Researcher: This site on NusB, the transcription antitermination protein of Aromatoleum aromaticum, mixes leucines and tyrosines with polar groups. A binder has to cover the greasy parts while compensating the polar ones for the water it displaces.

The target sequence is: MSSKAARRRAREFALQGIYQWLLSANSMLLIEEHVSQVSGFDKADRELFISLLRGTLNNVDDLQAEFAPFIHRAVHELSPVERAILLLATHELKHNLDTPYRVIINEAIELAKSYGGTDGHRFVNGVLDKLATQLRVTEVSAGRS

The starting design, a 68-residue helical minibinder, is: MTAEEAFRIFYGGDSSIEEIAERAERRLGIPRESVLEDAEYLAANFRATPQHREASALAVKFFEKQRQ

Predicted structure:
């Protein structure tokens, strides 16, 4: 339905909201209000943004449990940006089945390049590659051929 | 948009960056250094939005003053 660019914007804004939540614990309503004021928000897929933000923030512990086996350190030792990206991407892998897993991983890598440290995108890629073998078994098996 | 408005939007409110880092550490165990490190990367990252870069640069400058 929405364009690829509008969905990319929605992910960027959802990341910003998750990052705010990690640092502030502001309510989802306040976070939505803050992020909606950012330049370019009107070009984002608003329904996807709300779904991503709320779906992630209502399920943080469960999402962290999904990716924790693959990070080889405690979750709290992740940078806040890496943690927010992994939360968002894990939510998408688990619940947004109409989005191909390769798209989800590529978008997470681009977020890590835009918002994270020098090597963060490699770390994010490694974690999500492993997680996709669990959360997208059929899709991953077909893609390997 | 002013730097203070951008800071509020991206770092979550009227609190100083020290209060934000202290709260994040207490609430989620996030080390203060991780908050500063992320802000440093964001302030230098030309791919982030101008508003996010400006808020991050303000946060980094404030942390540097406190470390002196």
């Amino acid at each position: 339905m929405s364009s690829k660019a509008a969905r990319r914007r929605a992910r960027e804004f959802a990341l910003q909201g998750i990052y705010q939540w990690l640092l502030s614990a502001n309510s989802m309503l306040l976070i939505e209000e803050h992020v909606s004021q950012v330049s370019g928000f009107d070009k984002a897929d608003r329904e996807l943004f709300i779904s991503l933000l709320r779906g992630t923030l209502n399920n943080v512990d469960d999402l962290q449990a999904e990716f924790a086996p693959f990070i080889h350190r405690a979750v709290h030792e992740l940078s806040p940006v890496e943690r927010a990206i992994l939360l968002l991407a894990t939510h998408e892998l688990k619940h947004n089945l109409d989005t191909p897993y390769r798209v989800i991983i590529n978008e997470a890598i681009e977020l890590a390049k835009s918002y994270g440290g020098t090597d963060g995108h490699r770390f994010v890629n490694g974690v999500l590659d492993k997680l996709a073998t669990q959360l997208r078994v059929t899709e991953v098996s077909a893609g390997r051929s | 948009m002013t730097a203070e408005e951008a800071f509020r939007i991206f770092y979550g409110g009227d609190s100083s960056i020290e209060e934000i880092a202290e709260r994040a550490e207490r609430r989620l165990g996030i080390p203060r250094e991780s908050v500063l490190e992320d802000a440093e990367y964001l302030a230098a990252n030309f791919r982030a939005t101008p508003q996010h870069r400006e808020a991050s640069a303000l946060a980094v400058k404030f942390f540097e003053k406190q470390r002196q």

Modeller: Every structure and outcome here is computed, and none is measured. Each step is compared with the current lead, initially the starting design.

Researcher: What does p.Arg47Phe do in the binder's third helix?

Modeller: It is a predicted loss. Arg47 forms a salt bridge with target Glu110 and rests against Ser114. Phenylalanine cannot pair with that charge, a plausible cause, though the variant has no reliable placement.

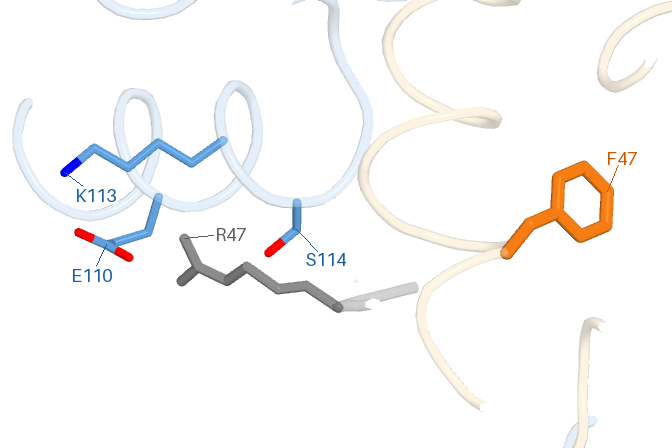
Close-up of p.Arg47Phe overlaid on the earlier pose near target Glu110, Lys113 and Ser114, with the old side chain gray, the new one orange and target residues blue. These views use one predicted model apiece and draw its polar contacts as dashes; the text counts only contacts that most of the models share.

Researcher: And p.Ile30Val, in the loop after the second helix?

Modeller: The modelled interface deteriorates. Ile30 only grazes target Leu22, His76, Pro80 and Arg83. Valine, a carbon smaller, may fall short of them, but its pose is too uncertain to tell.

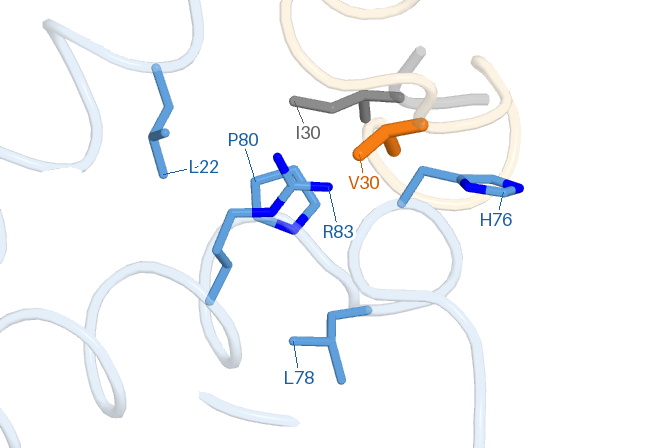
Close-up of p.Ile30Val with target Leu22, His76, Pro80 and Arg83.

Researcher: How does p.Tyr11Leu fare in the first helix?

Modeller: It is predicted to weaken binding. Tyr11 lies against target Tyr19 and Leu23. No dependable pose emerges, so I can only infer that leucine covers them less well than a broad ring.

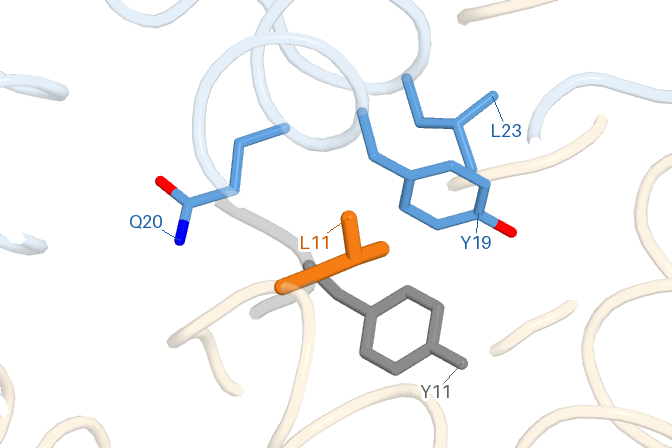
Close-up of p.Tyr11Leu with target Tyr19, Gln20 and Leu23.

Researcher: What about p.Leu42Met in the third helix?

Modeller: That is computed to be unfavorable. Leu42 sits against target Tyr115. Flexible methionine may fit the ring less snugly than branched leucine, although this complex is also poorly defined.

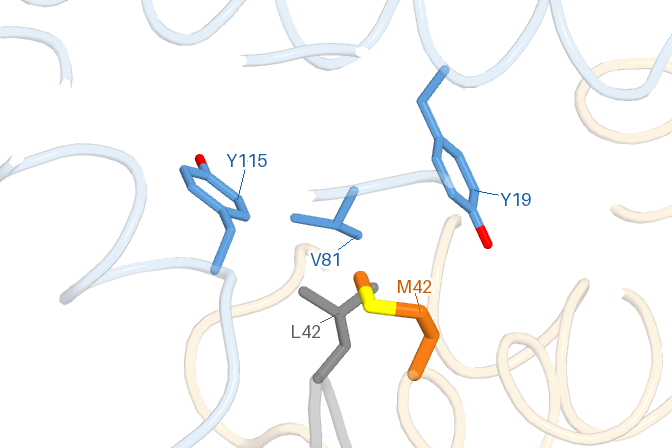
Close-up of p.Leu42Met with target Tyr19, Val81 and Tyr115.

Researcher: And p.Leu28Tyr in the second helix?

Modeller: The variant is expected to be a weaker binder. Leu28 makes a nonpolar contact with target Leu22. Tyrosine adds bulk and a hydroxyl that may not fit, but there is no trustworthy pose to check.

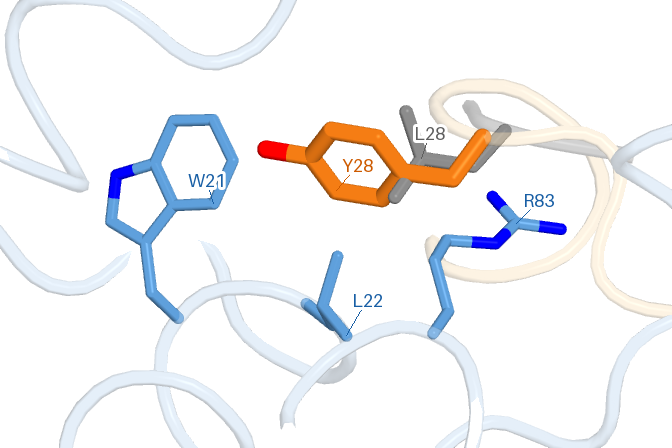
Close-up of p.Leu28Tyr with target Trp21, Leu22 and Arg83.

Researcher: What comes of p.Ile9His in the first helix?

Modeller: A predicted loss. Ile9 touches target His34 and Val38, and its backbone hydrogen-bonds to Gln20. Polar histidine may suit the valine less well, though the variant's placement is unresolved.

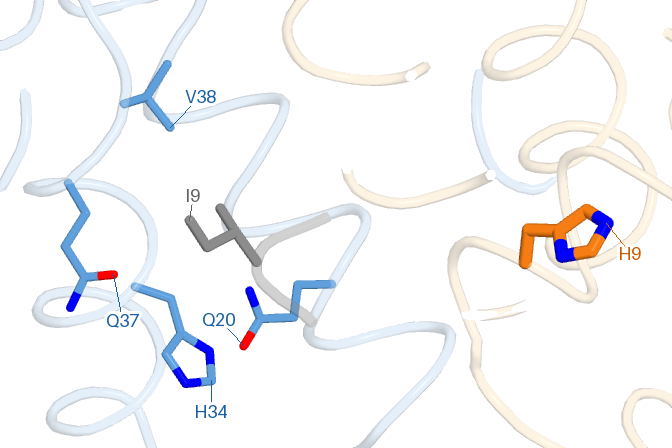
Close-up of p.Ile9His overlaid on the earlier pose, with target Gln20, His34 and Val38.

Researcher: How about p.Thr49Asn, in the loop after the third helix?

Modeller: The modelled interface improves, and this becomes the current lead. Neither residue contacts the target steadily, but the pose shifts. Binder Phe7 now meets target Tyr19 and Leu23, and binder Phe10 reaches Leu15. Binder Ile9 gives up target Gln20 and His34, and binder Asn45 loses its bond to the Lys113 backbone. The effect seems indirect, perhaps through the loop's shape.

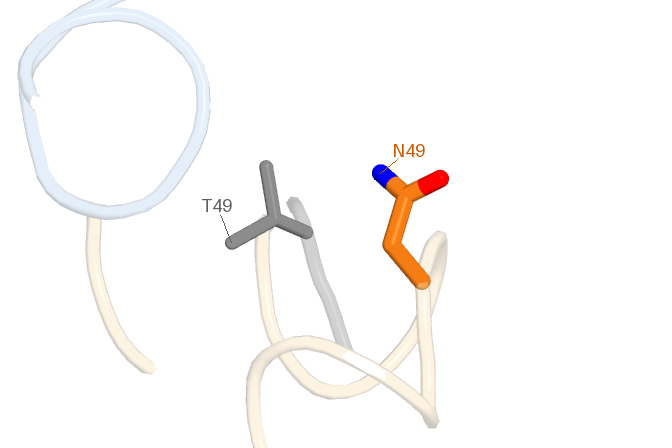
Close-up of p.Thr49Asn with the old binder overlaid on the new pose and no target residue near enough to draw.

Researcher: What does p.Ala55Gln do in the fourth helix?

Modeller: It is predicted to strengthen binding and is carried forward. Ala55 brushes target Glu12, Gln16 and Tyr115, while Gln55 brushes Arg9, Glu12, Phe13 and Gln16. Binder Ile30 also settles against target Leu22, and binder Asp38 leaves Pro80. An amide may suit this largely polar patch, but such light contacts explain little.

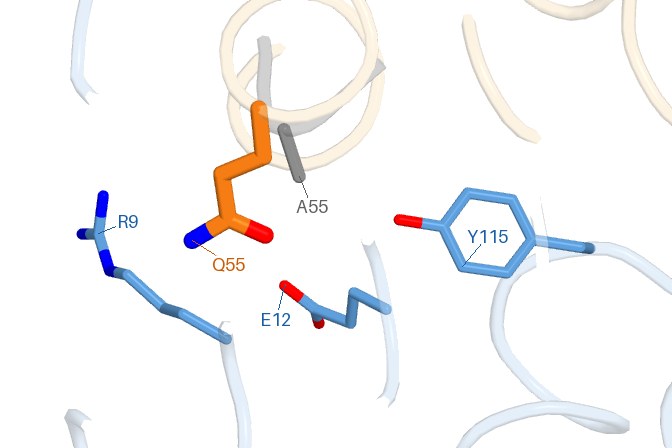
Close-up of p.Ala55Gln with target Arg9, Glu12 and Tyr115.

Researcher: And p.Ala24Met in the second helix?

Modeller: That brings a large predicted loss. Ala24 touches target Leu23, and methionine reaches Leu22 as well. New hydrogen bonds appear elsewhere, including binder Asp38 to target Tyr19, but binder Arg27 loses its bonds to the backbone of target Trp21 and Leu22. The extra bulk probably displaces that arginine.

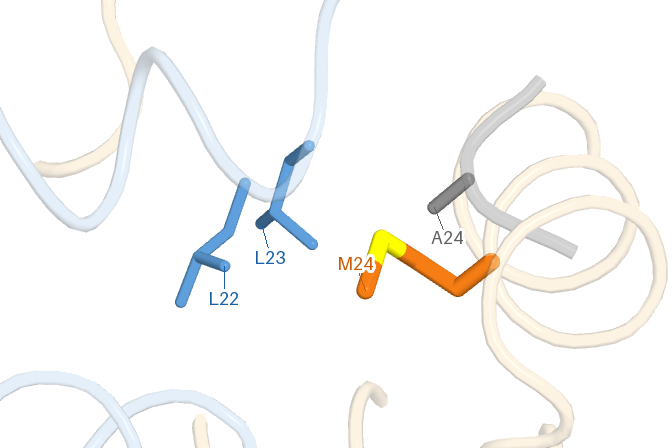
Close-up of p.Ala24Met with target Leu22 and Leu23.

Researcher: What happens with p.Arg27Trp, a turn along that helix?

Modeller: The modelled interface deteriorates sharply. Arg27 hydrogen-bonds to the backbone of target Trp21, Leu22 and Ser24, whereas tryptophan makes no lasting contact. Binder Leu28 moves from target Leu22 to Leu23, and binder Ala24 and Ile30 lose their leucine contacts. Arginine's reach and array of donors seem suited to the carbonyls at this helix end.

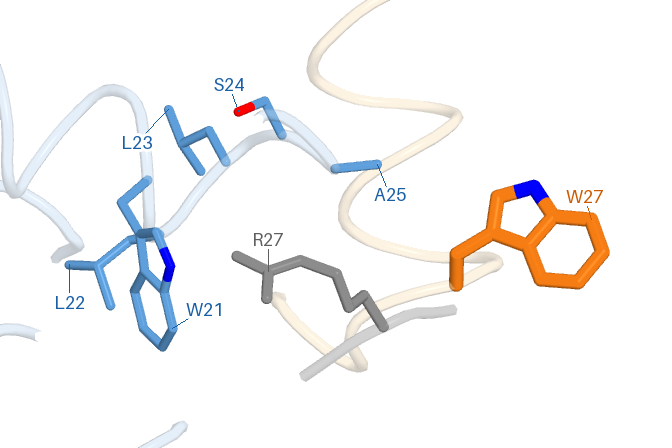
Close-up of p.Arg27Trp with target Trp21 through Ala25.

Researcher: How does p.Leu42Gln fare?

Modeller: It is expected to be a much weaker binder. Gln42 trades leucine's contact with target Tyr115 for a hydrogen bond to Tyr19, and binder Phe10 slips off target Gln16. Together with the methionine result, this suggests that both leucine's shape and its nonpolar surface matter.

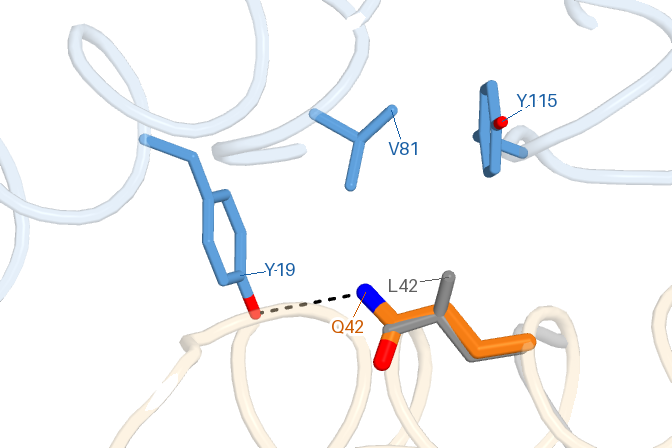
Close-up of p.Leu42Gln with target Tyr19, Val81 and Tyr115.

Researcher: What about p.Ser34Glu in the third helix?

Modeller: It is computed to be strongly unfavorable. Ser34 sits at the fringe of target Glu77, Leu78 and Pro80. Glutamate could crowd them or repel Glu77, but without a credible pose that remains conjecture.

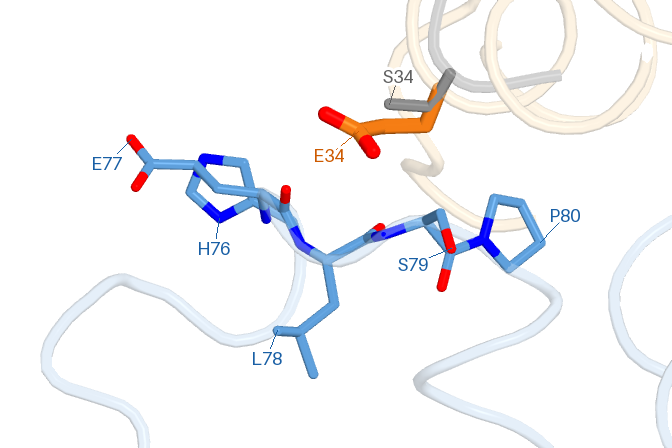
Close-up of p.Ser34Glu with target His76 through Pro80.

Researcher: And p.Phe62Glu in the fifth helix?

Modeller: The result is a predicted loss. Phe62 lies against target His34, while glutamate only skims Ser39, and binder Pro31 loses target Glu77. Removing the ring's cover over the histidine is a likely cost.

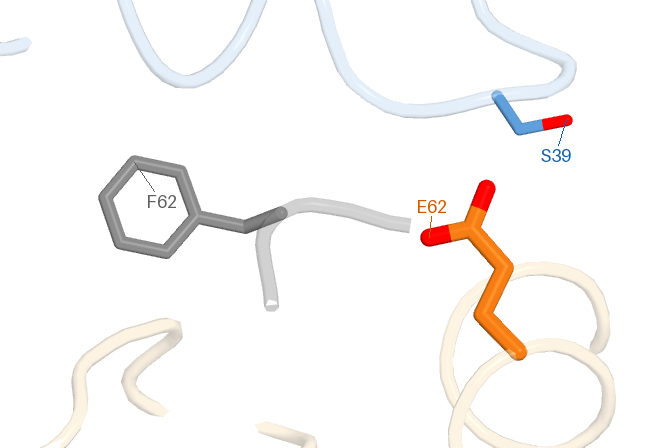
Close-up of p.Phe62Glu with the old binder overlaid on the new pose, beside target Ser39.

Researcher: What does p.His52Phe do in the fourth helix?

Modeller: It is predicted to weaken binding. His52 touches target Ser114, and phenylalanine adds Tyr115. Binder Ile30 gains target Pro80, but binder Pro31 and Phe62 lose Glu77 and His34, respectively. Accommodating the larger ring may disturb those distant contacts.

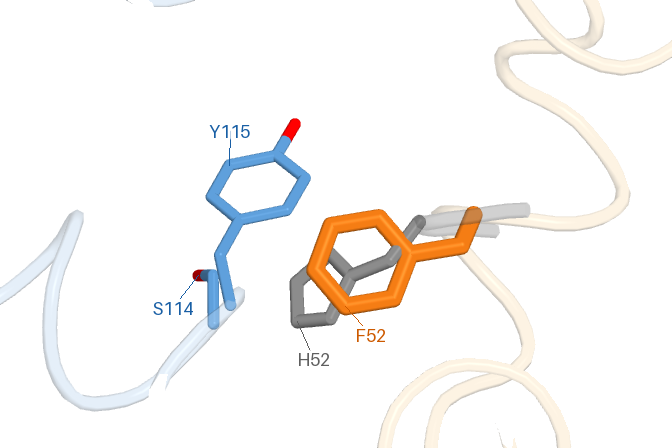
Close-up of p.His52Phe with target Ser114 and Tyr115.

Researcher: How about p.Arg27Gln?

Modeller: The modelled interface deteriorates. Glutamine keeps none of arginine's bonds to the target backbone. Binder Leu28 gains target Leu23, but binder Ile20 loses it, and binder Tyr11 leaves target Tyr19 and Gln20. Like tryptophan, a shorter neutral amide apparently cannot replace the guanidinium.

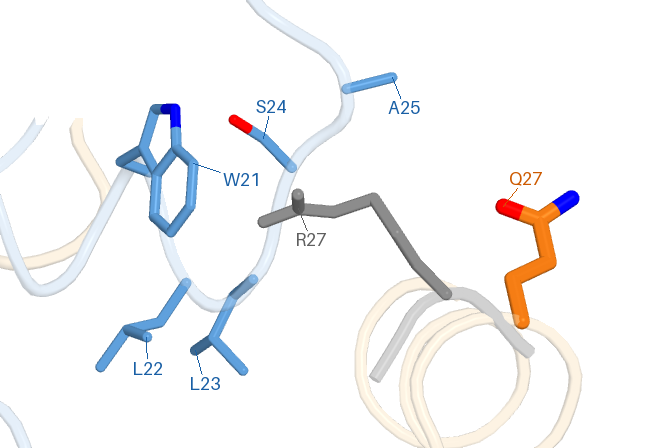
Close-up of p.Arg27Gln with target Trp21 through Ala25.

Researcher: And p.His52Leu?

Modeller: A predicted gain, making this the current lead. Leucine keeps histidine's contact with target Ser114 and adds Tyr115. Phenylalanine reaches the same residues, but leucine does so without losses elsewhere, which suggests that a compact nonpolar side chain fits better.

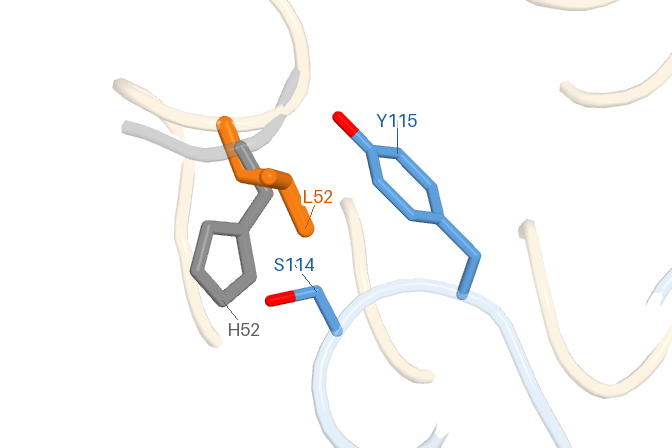
Close-up of p.His52Leu with target Ser114 and Tyr115.

Researcher: What comes of p.Gln55Phe?

Modeller: It is predicted to weaken binding greatly. In the current lead, Gln55 lies against target Arg9 and hydrogen-bonds to it through its own backbone. Phenylalanine touches Arg9 and Phe13 but loses the bond, perhaps because the ring pushes the backbone out of position.

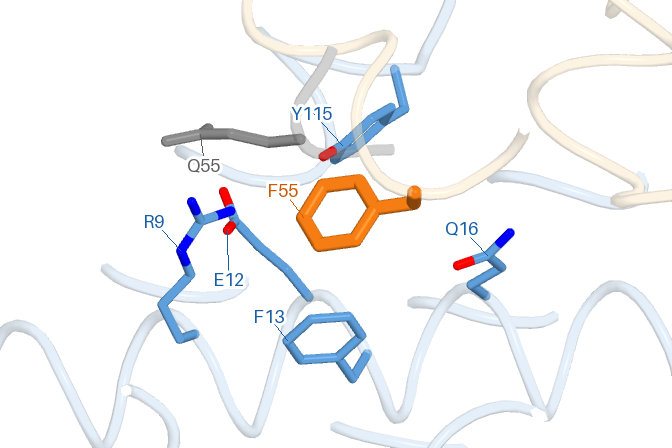
Close-up of p.Gln55Phe with the old binder overlaid on the new pose, near target Arg9, Glu12 and Phe13.

Researcher: And p.Gly12His, in the loop after the first helix?

Modeller: The variant is expected to be a far weaker binder. Gly12 grazes target His34, and histidine grazes Gln20 instead. Binder Phe10 loses its backbone bond to target Gln16, and binder Phe62 leaves Glu33. The loop may need glycine's conformational freedom, since its own contacts hardly explain the effect.

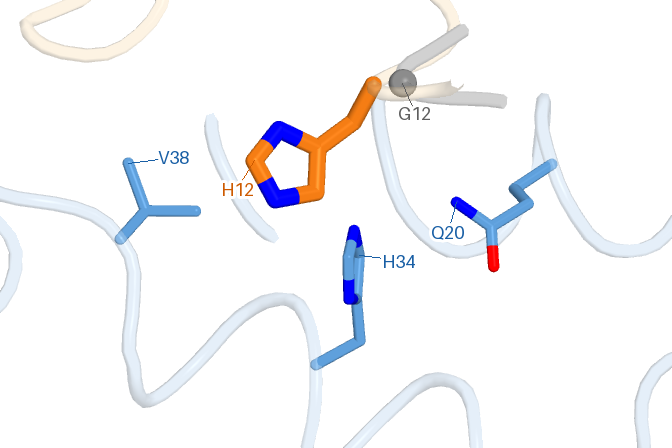
Close-up of p.Gly12His with target Gln20, His34 and Val38.

Researcher: Which design is best overall?

Modeller: The one carrying p.Thr49Asn+p.His52Leu+p.Ala55Gln. It shows a large predicted gain over the start, and its interface is modelled with confidence.

Its sequence is: MTAEEAFRIFYGGDSSIEEIAERAERRLGIPRESVLEDAEYLAANFRANPQLREQSALAVKFFEKQRQ

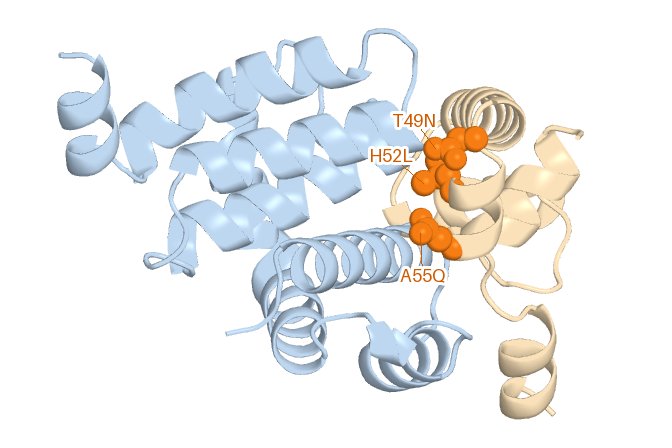
The whole final complex, with the target pale blue, the binder pale orange and side chains that differ from the start as orange spheres.

Researcher: So what does this target want from a binder?

Modeller: The predictions favor nonpolar cover over two patches. Around target Tyr19, Leu22 and Leu23, the binder supplies aromatic Phe7, Phe10 and Tyr11, aliphatic Leu28 and Ile30, and small Ala24. At target Tyr115, leucine is preferred at binder positions 42 and 52. Binder Phe62 adds a ring against target His34.

Among polar residues, they favor binder Arg27 against the target backbone, Gln55 beside target Arg9, Asn49 in the loop, and Arg47 over phenylalanine. Binder Asp38 also bonds to target Ser79 and the Val81 backbone, though no substitution tests it.

They argue against enlarging binder Gly12, Ala24 or Ser34, placing phenylalanine at 52 or 55, and putting polar side chains at 42 or 62. An added contact is often a poor trade in these models when it disturbs those already in place.